# Side-chain swaps in an antibody against the LOX-1 lectin domain

The antibody covers a surface made mostly of loops, bordered by a strand and part of a helix, on the C-type lectin domain of human oxidized low-density lipoprotein receptor 1 (LOX-1). The binder is an Fv of 239 residues, numbered sequentially along each chain, as is the target. All structures and binding effects described here are computed rather than measured.

Target sequence: HGENCYLFSSGSFNWEKSQEKCLSLDAKLLKINSTADLDFIQQAISYSSFPFWMGLSRRNPSYPWLWEDGSPLMPHLFRVRGAVSQTYPSGTCAYIQRGAVYAENCILAAFSICQ

Starting antibody: VH: EVQLVESGGGLVQPGGSLRLSCAASGFIFSKFVMNWVRQAPGKGLEWVGEIENKGSSSTTHYAESVKGRFTISRDDSKNSLYLQMNSLKTEDTAVYYCARLIPGRYDSSNPDDNKSPWGQGTTVTVSS VL: DIVMTQTPLSLSVTPGQPASISCKSSQSLVDYEGNTYLNWVLQKPGQSPQRLIYEVSKRDSGVPDRFSGSGSGTDFTLKISRVEAEDVGVYYCMQGFGLPTFGQGTKLEIK

This is the structural model for those sequences.
């Protein structure tokens, strides 16, 4: 997509490990900055049923959803579905699957997208 | 009762280093993101940085004015927050506050989880 | 960074009279769920800061009802219906939508 390269992981890991894997490749977990970015990613994964971790997480319900760089999720980009009200030690993390974004416990395994 | 107590402030020369500590009590420290906020003499509040709660490597974020020079760490077993300040400049002279900044309402069975306490502050003076 | 701009920077009020402090953010502080991450913090003379208002209009425990917050999106207001001597200090708006940032502060004094 344009000026950015995306790497799709070959393995399934929890969010923290996926973050470490991206860092080992001198990259970070996926950040979606625009509806154009979102459309591109949805198209790229349109033939897959796998969940992909992105760099979006929420510490608990009193906090906004934040990207790894601390910037907030822009309200018109997408909703994070499957809200979790519990506080987990690892927090709540977002993954994209079949064109929708979902919340899940960060300790569960998923594929990942690095950029 | 929820409390935060800073320590480690003092006088230091430009280019020097100093380590601040913050002791937390009265709440489950490991549950919360913790923050440092400073206030230069006669000036307003300036956010310095944060450290997230959790993980084998807690994520930190910093204000641009201190990035690369300051390091925030935490020890959840000691209920303690730290600020390592290196390459200090005269403009770093301030009272440094440890704070639990809660940006919204935390719906919890424990009403203390919605509190946003600040410590009493510790003074850092960077001067020749 | 989200820039928070307060007006006025200084306010002198006769006891018993109302006061109003404006805060504007450089971008909306509202998430897709409708939560608005705007807080008000008071620093009384010689004291540490303390949060007064969270979520635009919600008072912290122990905050008198003469304090009220309002606003939406990018424009926010803190009002004190009848200023008392104990209200002196510096009032800051603070956003928690992104990495926290504070307004410049509004110093409230008694005439």
């Amino acid at each position: 997509h344009g000026e950015n390269c995306y790497l799709f992981s070959s393995g399934s890991f929890n969010w923290e490990k996926s973050q470490e894997k991206c860092l080992s490749l001198d990259a970070k977990l996926l950040k979606i900055n625009s509806t154009a970015d979102l459309d591109f990613i949805q198209q790229a994964i349109s033939y897959s049923s796998f969940p992909f971790w992105m760099g979006l997480s929420r510490r608990n319900p009193s906090y906004p959803w934040l990207w790894e760089d601390g910037s907030p999720l822009m309200p018109h980009l997408f909703r994070v579905r499957g809200a979790v009200s519990q506080t987990y030690p690892s927090g709540t993390c977002a993954y994209i699957q079949r064109g929708a974004v979902y919340a899940e416990n960060c300790i569960l395994a998923a594929f990942s997208i690095c950029q | 009762e929820v409390q935060l107590v800073e320590s480690g402030g003092g006088l230091v020369q430009p280019g020097g280093s100093l380590r601040l500590s913050c002791a937390a009590s009265g709440f489950i420290f490991s549950k919360f993101v913790m923050n440092w906020v400073r206030q230069a003499p006669g000036k307003g509040l300036e956010w310095v940085g944060e450290i997230e709660n959790k993980g084998s490597s807690s994520t930190t974020h910093y204000a641009e004015s201190v990035k690369g020079r300051f390091t925030i760490s935490r020890d959840d077993s000691k209920n303690s927050l730290y600020l390592q300040m290196n390459s200090l400049k005269t403009e770093d002279t301030a009272v440094y506050y440890c704070a639990r900044l809660i940006p919204g309402r935390y719906d919890s069975s424990n009403p203390d989880d919605n509190k946003s306490p600040w410590g009493q502050g510790t003074t850092v003076t960077v001067s020749s | 960074d989200i820039v928070m701009t307060q007006t006025p920077l200084s306010l002198s009020v006769t006891p018993g009279q109302p006061a109003s402090i404006s805060c504007k953010s450089s971008q909306s502080l509202v998430d897709y769920e409708g939560n608005t991450y705007l807080n008000w913090v008071l620093q009384k003379p010689g004291q540490s800061p303390q949060r007064l208002i969270y979520e635009v209009s919600k008072r912290d425990s122990g905050v008198p009802d003469r304090f009220s917050g309002s606003g939406s999106g990018t424009d926010f207001t803190l009002k004190i219906s009848r200023v008392e001597a104990e209200d002196v200090g510096v009032y800051y708006c603070m956003q928690g939508f992104g990495l926290p940032t504070f307004g410049q502060g509004t110093k409230l004094e008694i005439k």

The centre of the site runs from target R58 to P64. Target R58 forms salt bridges with light-chain D31 and E33, and target R59 with heavy-chain E50 and E52. Target Y63 meets both chains, while the stretch from target P72 to V80 faces the light chain.

## Heavy-chain V33→A, I102→L and Y106→N

Heavy-chain V33, in CDR-H1, rests against target R59 and Y63. In CDR-H3, I102 grazes target S62 and Y63, and Y106 lies on target N60 and S62. Swapping them for alanine, leucine and asparagine leaves the predicted hold slightly tighter than that of the starting antibody.

All three new residues make only glancing contact, so the contacts do not explain the gain. The variant becomes the parent sequence, on which further swaps are made.

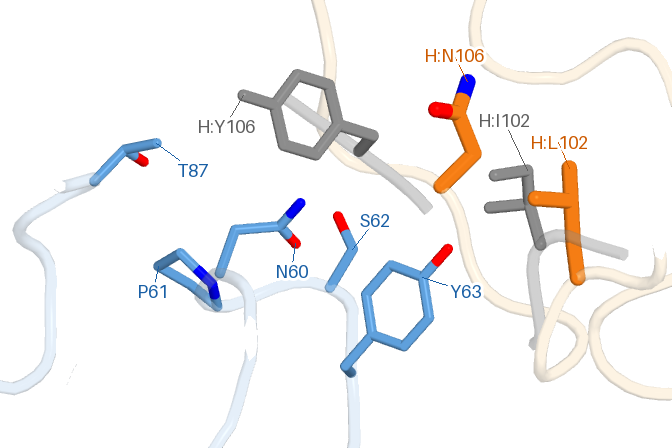
Heavy-chain Y106→N and I102→L, with old side chains in gray, new ones in orange, and target N60, S62, Y63 and their neighbours in blue. The close-ups each come from a single predicted structure, whose polar contacts are dashed; the text follows the consensus of the predictions, so the two can differ.

## Heavy-chain A33→V and S56→P, light-chain G96→M

Heavy-chain A33 just reaches target R59, heavy-chain S56 in CDR-H2 now has no stable partner, and light-chain G96 in CDR-L3 brushes target P64. This variant, set against the parent sequence, is a stronger predicted binder.

The restored valine packs against target R59 again, although heavy-chain P103 loses its packing with target P64. The new proline and methionine add no firm contact. Valine may support the aliphatic part of the arginine and proline may stiffen its loop, but neither effect is isolated. All three swaps are carried forward.

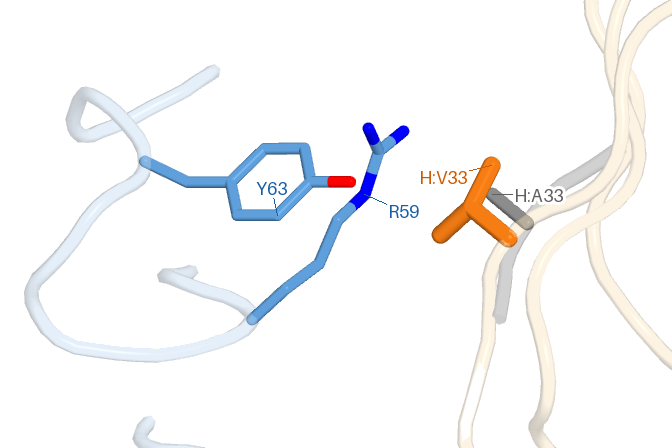
Heavy-chain A33→V beside target R59 and Y63.

## Heavy-chain N106→W

Heavy-chain N106 lightly touches target N60 and S62. For the N106→W variant, the computed strength of binding persists at about the same level.

The indole lies against target N60 and T87, and heavy-chain H61 gains contacts with target D69 and G70, but heavy-chain S57 loses its hydrogen bond to target E16. These changes may cancel. The parent sequence is retained.

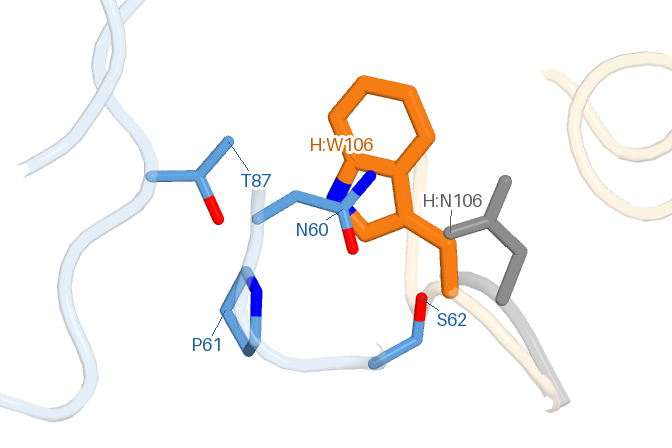
Heavy-chain N106→W with target N60, P61, S62 and T87.

## Heavy-chain S57→T, P103→A and N106→D

In the heavy chain, S57 hydrogen-bonds to target E16, P103 sits against target Y63, and N106 skims target N60 and S62. If these swaps are applied, binding is expected to go down sharply.

Threonine keeps the hydrogen bond, alanine still meets target Y63, and aspartate remains peripheral. Heavy-chain K54 gains contacts with target W15 and S57, while light-chain F97 comes away from target P64. Removing the rigid proline may disturb the central packing, though the other swaps could contribute. None is kept.

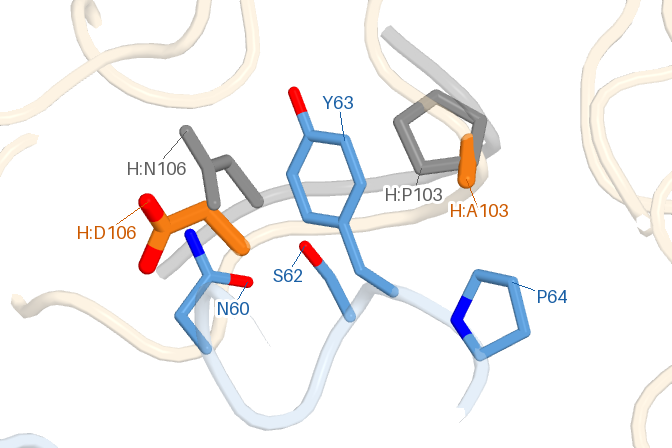
Heavy-chain P103→A and N106→D near target N60, S62, Y63 and P64.

## Light-chain Y37→I

Light-chain Y37, in CDR-L1, presses against target Y63 and P64. Y37→I leaves the modelled hold far looser than that of the parent sequence, and is discarded.

The antibody can no longer be placed reliably on the target. A shorter, branched isoleucine probably cannot replace the flat ring that tyrosine presents to these two cyclic side chains.

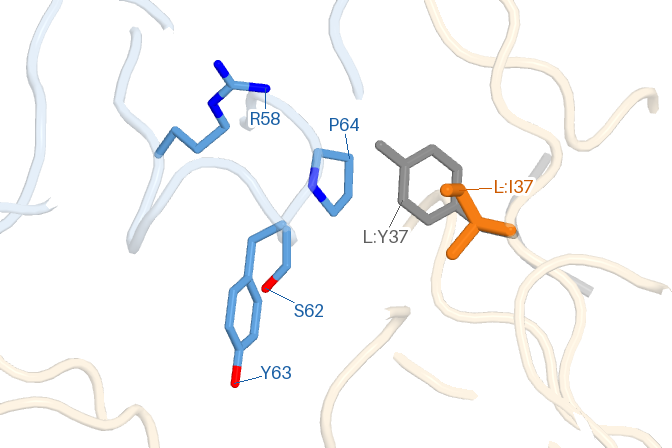
Light-chain Y37→I with target R58, S62, Y63 and P64.

## Heavy-chain L102→W and N106→T, light-chain E33→D

Heavy-chain L102 grazes target Y63, heavy-chain N106 brushes target N60 and S62, and light-chain E33 forms a salt bridge with target R58. Against the parent sequence, this variant is predicted to be a much weaker binder.

No trustworthy arrangement of the complex emerges. Tryptophan may crowd CDR-H3, or the shorter aspartate may reach the arginine poorly, but the causes cannot be separated. The parent sequence stands.

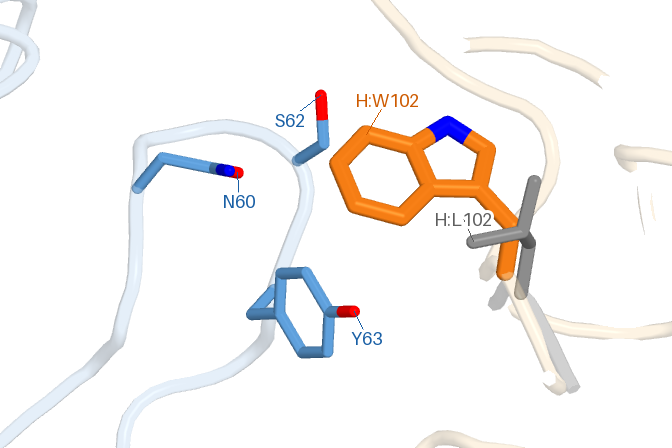
Heavy-chain L102→W near target N60, S62 and Y63.

## Heavy-chain P103→V

Heavy-chain P103 lies against target Y63. For the P103→V variant, the predicted strength of binding shrinks greatly, and the swap is dropped.

The binding geometry becomes uncertain. Valine is nonpolar and similar in size, so the loss suggests that the ring shape or backbone constraint of proline matters. The earlier variant containing alanine here fits that reading.

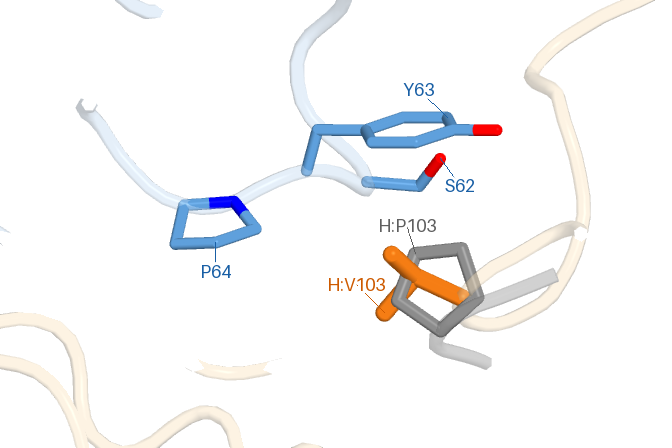
Heavy-chain P103→V beside target S62, Y63 and P64.

## Heavy-chain E52→N

Heavy-chain E52, in CDR-H2, lies along target R59 and forms a salt bridge with it. If E52→N is applied, computed binding goes up.

Asparagine scarcely reaches the arginine, while heavy-chain H61 gains packing against target G70. Because heavy-chain E50 already pairs with target R59, a second carboxylate may cost more in desolvation and repulsion than it returns. This variant becomes the parent sequence.

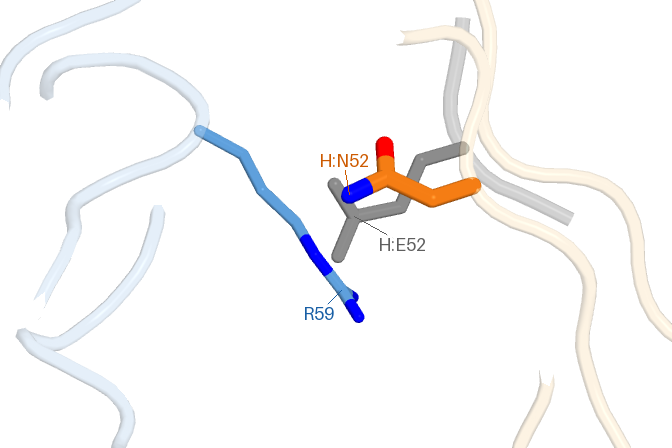
Heavy-chain E52→N beside target R59.

## Heavy-chain N52→E, P56→S and N106→W

Heavy-chain N52 and P56 lightly touch target R59 and E16, respectively, and heavy-chain N106 now hydrogen-bonds to target S62. Together, the swaps leave the predicted hold about as it was.

Glutamate restores the salt bridge, serine hydrogen-bonds to target E16, and tryptophan covers target N60, P61 and T87, with a hydrogen bond to the last. Heavy-chain K54 and S57 also gain contacts, while heavy-chain H61 loses its packing on target G70. The added contacts may offset the cost of the returning glutamate. The parent sequence is unchanged.

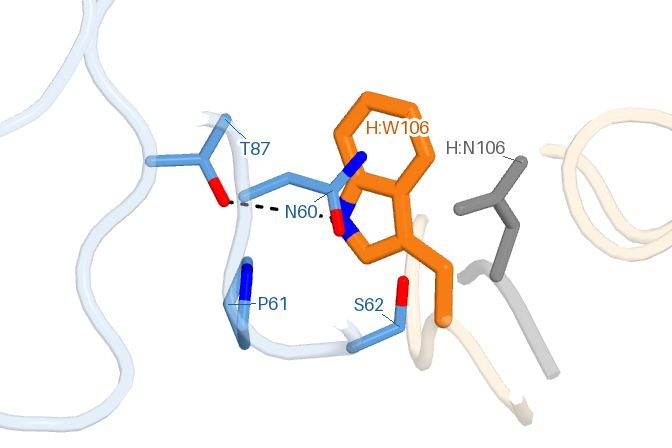
Heavy-chain N106→W among target N60, P61, S62 and T87.

## Heavy-chain N52→D, light-chain M96→F and F97→E

Heavy-chain N52 grazes target R59, light-chain M96 skims target Y63 and P64, and light-chain F97 packs against target P64 and P72. The variant, compared with the parent sequence, is a far weaker binder in the prediction and is set aside.

Its contacts cannot be assigned with confidence. Replacing an aromatic ring with a charge beside two prolines is a plausible cause, although the other swaps may share responsibility.

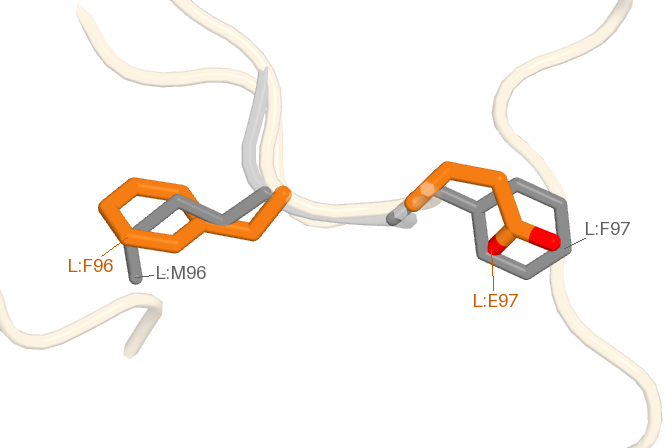
Light-chain F97→E and M96→F, with the old binder laid onto the new pose and no target residue close enough to be drawn.

## Heavy-chain I28→T, V33→A and K54→R

In the heavy chain, I28 of CDR-H1 has no lasting target contact, V33 supports target R59, and K54 of CDR-H2 rests on target S90. For this variant, the expected strength of binding shrinks.

Neither threonine nor arginine engages the target steadily, and alanine only brushes target R59. That residue gains hydrogen bonds with heavy-chain N52 and N53 but loses its salt bridge to heavy-chain E50, and heavy-chain P103 loses packing with target S62. The new bonds apparently do not repay these losses, and the swaps are not retained.

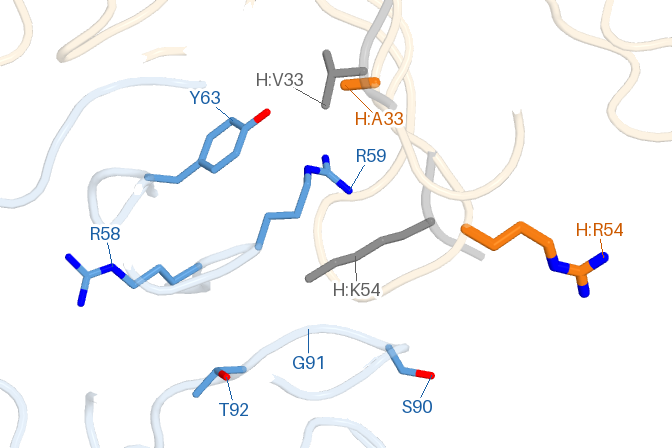
Heavy-chain K54→R and V33→A near target R58, R59, Y63 and S90.

## Heavy-chain V33→A, N106→K and D107→N

Heavy-chain V33 sits against target R59, heavy-chain N106 hydrogen-bonds to target S62, and the adjacent D107 has no steady partner. If these swaps are made, modelled binding goes down.

Alanine still packs against target R59, but lysine loses the hydrogen bond and the new asparagine stays unengaged. The heavy-chain E50 salt bridge disappears again, as does packing by heavy-chain H61 on target G70 and heavy-chain P103 on target S62, despite new CDR-H2 contacts with target R59 and P89. Valine may help position the arginine, although alanine also appears in the slightly improved first variant, so any benefit may depend on context. The parent sequence is kept.

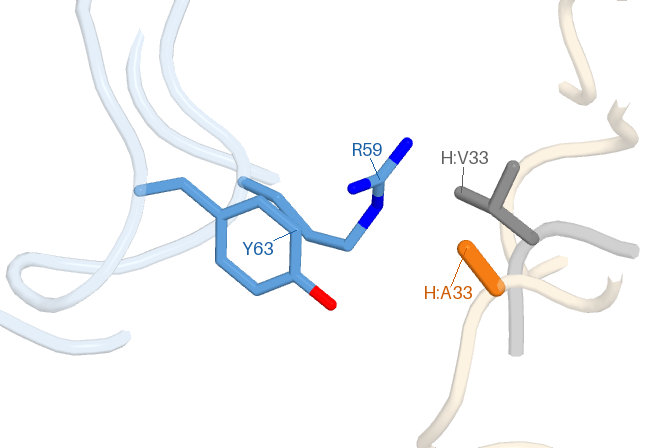
Heavy-chain V33→A with target R59 and Y63.

## Heavy-chain G55→S and R105→P, light-chain Y32→S

Heavy-chain G55 makes no stable contact, and heavy-chain R105 grazes target S62. Light-chain Y32, in CDR-L1, spans target L73, P75 and R79 and hydrogen-bonds to the backbone of target V80. The swaps leave the predicted hold looser than that of the parent sequence.

Light-chain S32 retains only target P75, and the new proline stays marginal. Heavy-chain S55 hydrogen-bonds to the backbone of target P89, S90 and G91, and its neighbours gain contacts too, but these probably cannot compensate for the missing tyrosine. The variant is not adopted.

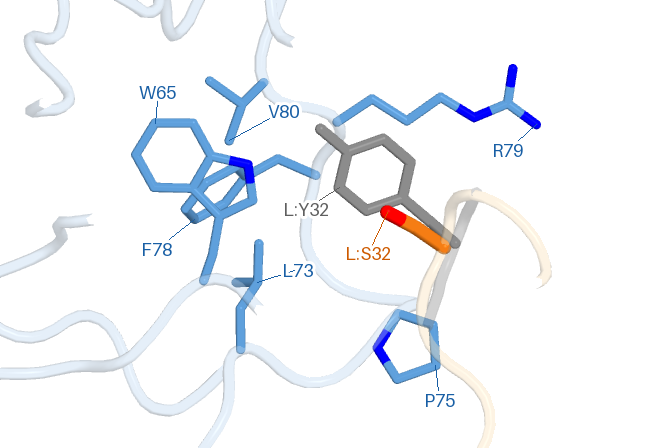
Light-chain Y32→S beside target L73, P75, R79 and V80.

## Light-chain Y32→I, F97→N and G98→S

In the light chain, Y32 engages target L73, P75, R79 and V80, F97 lies on target P64 and P72, and G98 just reaches target G70 and P72. Set against the parent sequence, this variant is a much weaker predicted binder and is not carried forward.

The model settles on no dependable complex. Removing two aromatic rings probably strips away much of the light-chain packing, though no swap can be blamed individually.

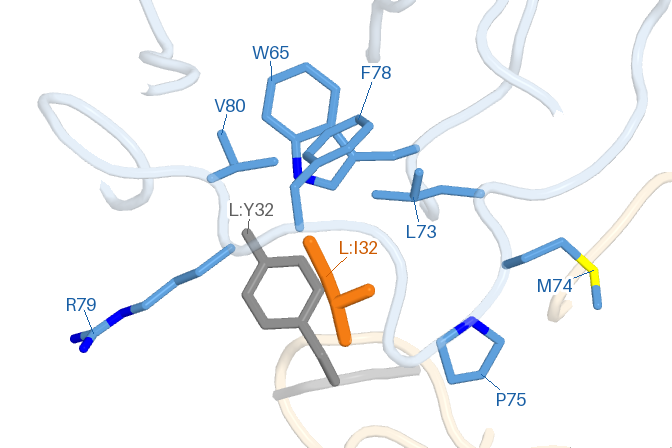
Light-chain Y32→I near target L73, P75, R79 and V80.

## The final design and what the target favors

The best design combines heavy-chain E52→N, S56→P, I102→L and Y106→N with light-chain G96→M. It is predicted to bind far better than the starting antibody, through a confidently modelled interface.

Final antibody: VH: EVQLVESGGGLVQPGGSLRLSCAASGFIFSKFVMNWVRQAPGKGLEWVGEINNKGPSSTTHYAESVKGRFTISRDDSKNSLYLQMNSLKTEDTAVYYCARLLPGRNDSSNPDDNKSPWGQGTTVTVSS VL: DIVMTQTPLSLSVTPGQPASISCKSSQSLVDYEGNTYLNWVLQKPGQSPQRLIYEVSKRDSGVPDRFSGSGSGTDFTLKISRVEAEDVGVYYCMQMFGLPTFGQGTKLEIK

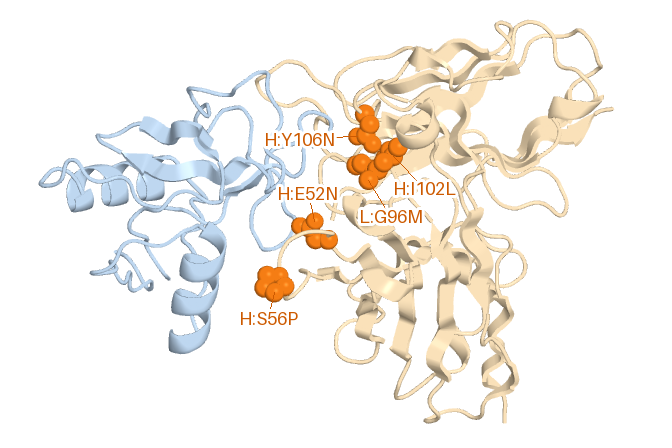
The whole final complex, with the target in pale blue, the binder in pale orange, and side chains that differ from the start as orange spheres.

The predictions favor rings against the central loop of the target. Single swaps give the clearest evidence, supporting tyrosine at light-chain 37 and proline at heavy-chain 103, both against target Y63. Combined swaps also suggest keeping aromatic residues at light-chain 32 and 97, over the target's prolines.

At the target's arginines, the favored design keeps acidic light-chain D31 and E33 for R58. For target R59 it uses one acid, heavy-chain E50, with neutral asparagine at heavy-chain 52 and, less certainly, valine at heavy-chain 33. Heavy-chain H61 and light-chain L99 cover the region around target G70, and heavy-chain K54 meets target S90. Heavy-chain 106 is more permissive, accepting asparagine or tryptophan.

The predictions argue against replacing the central rings with branched aliphatic side chains and, more tentatively, against small polar or charged residues at the aromatic positions. Extra contacts at the rim do not by themselves bring stronger predicted binding.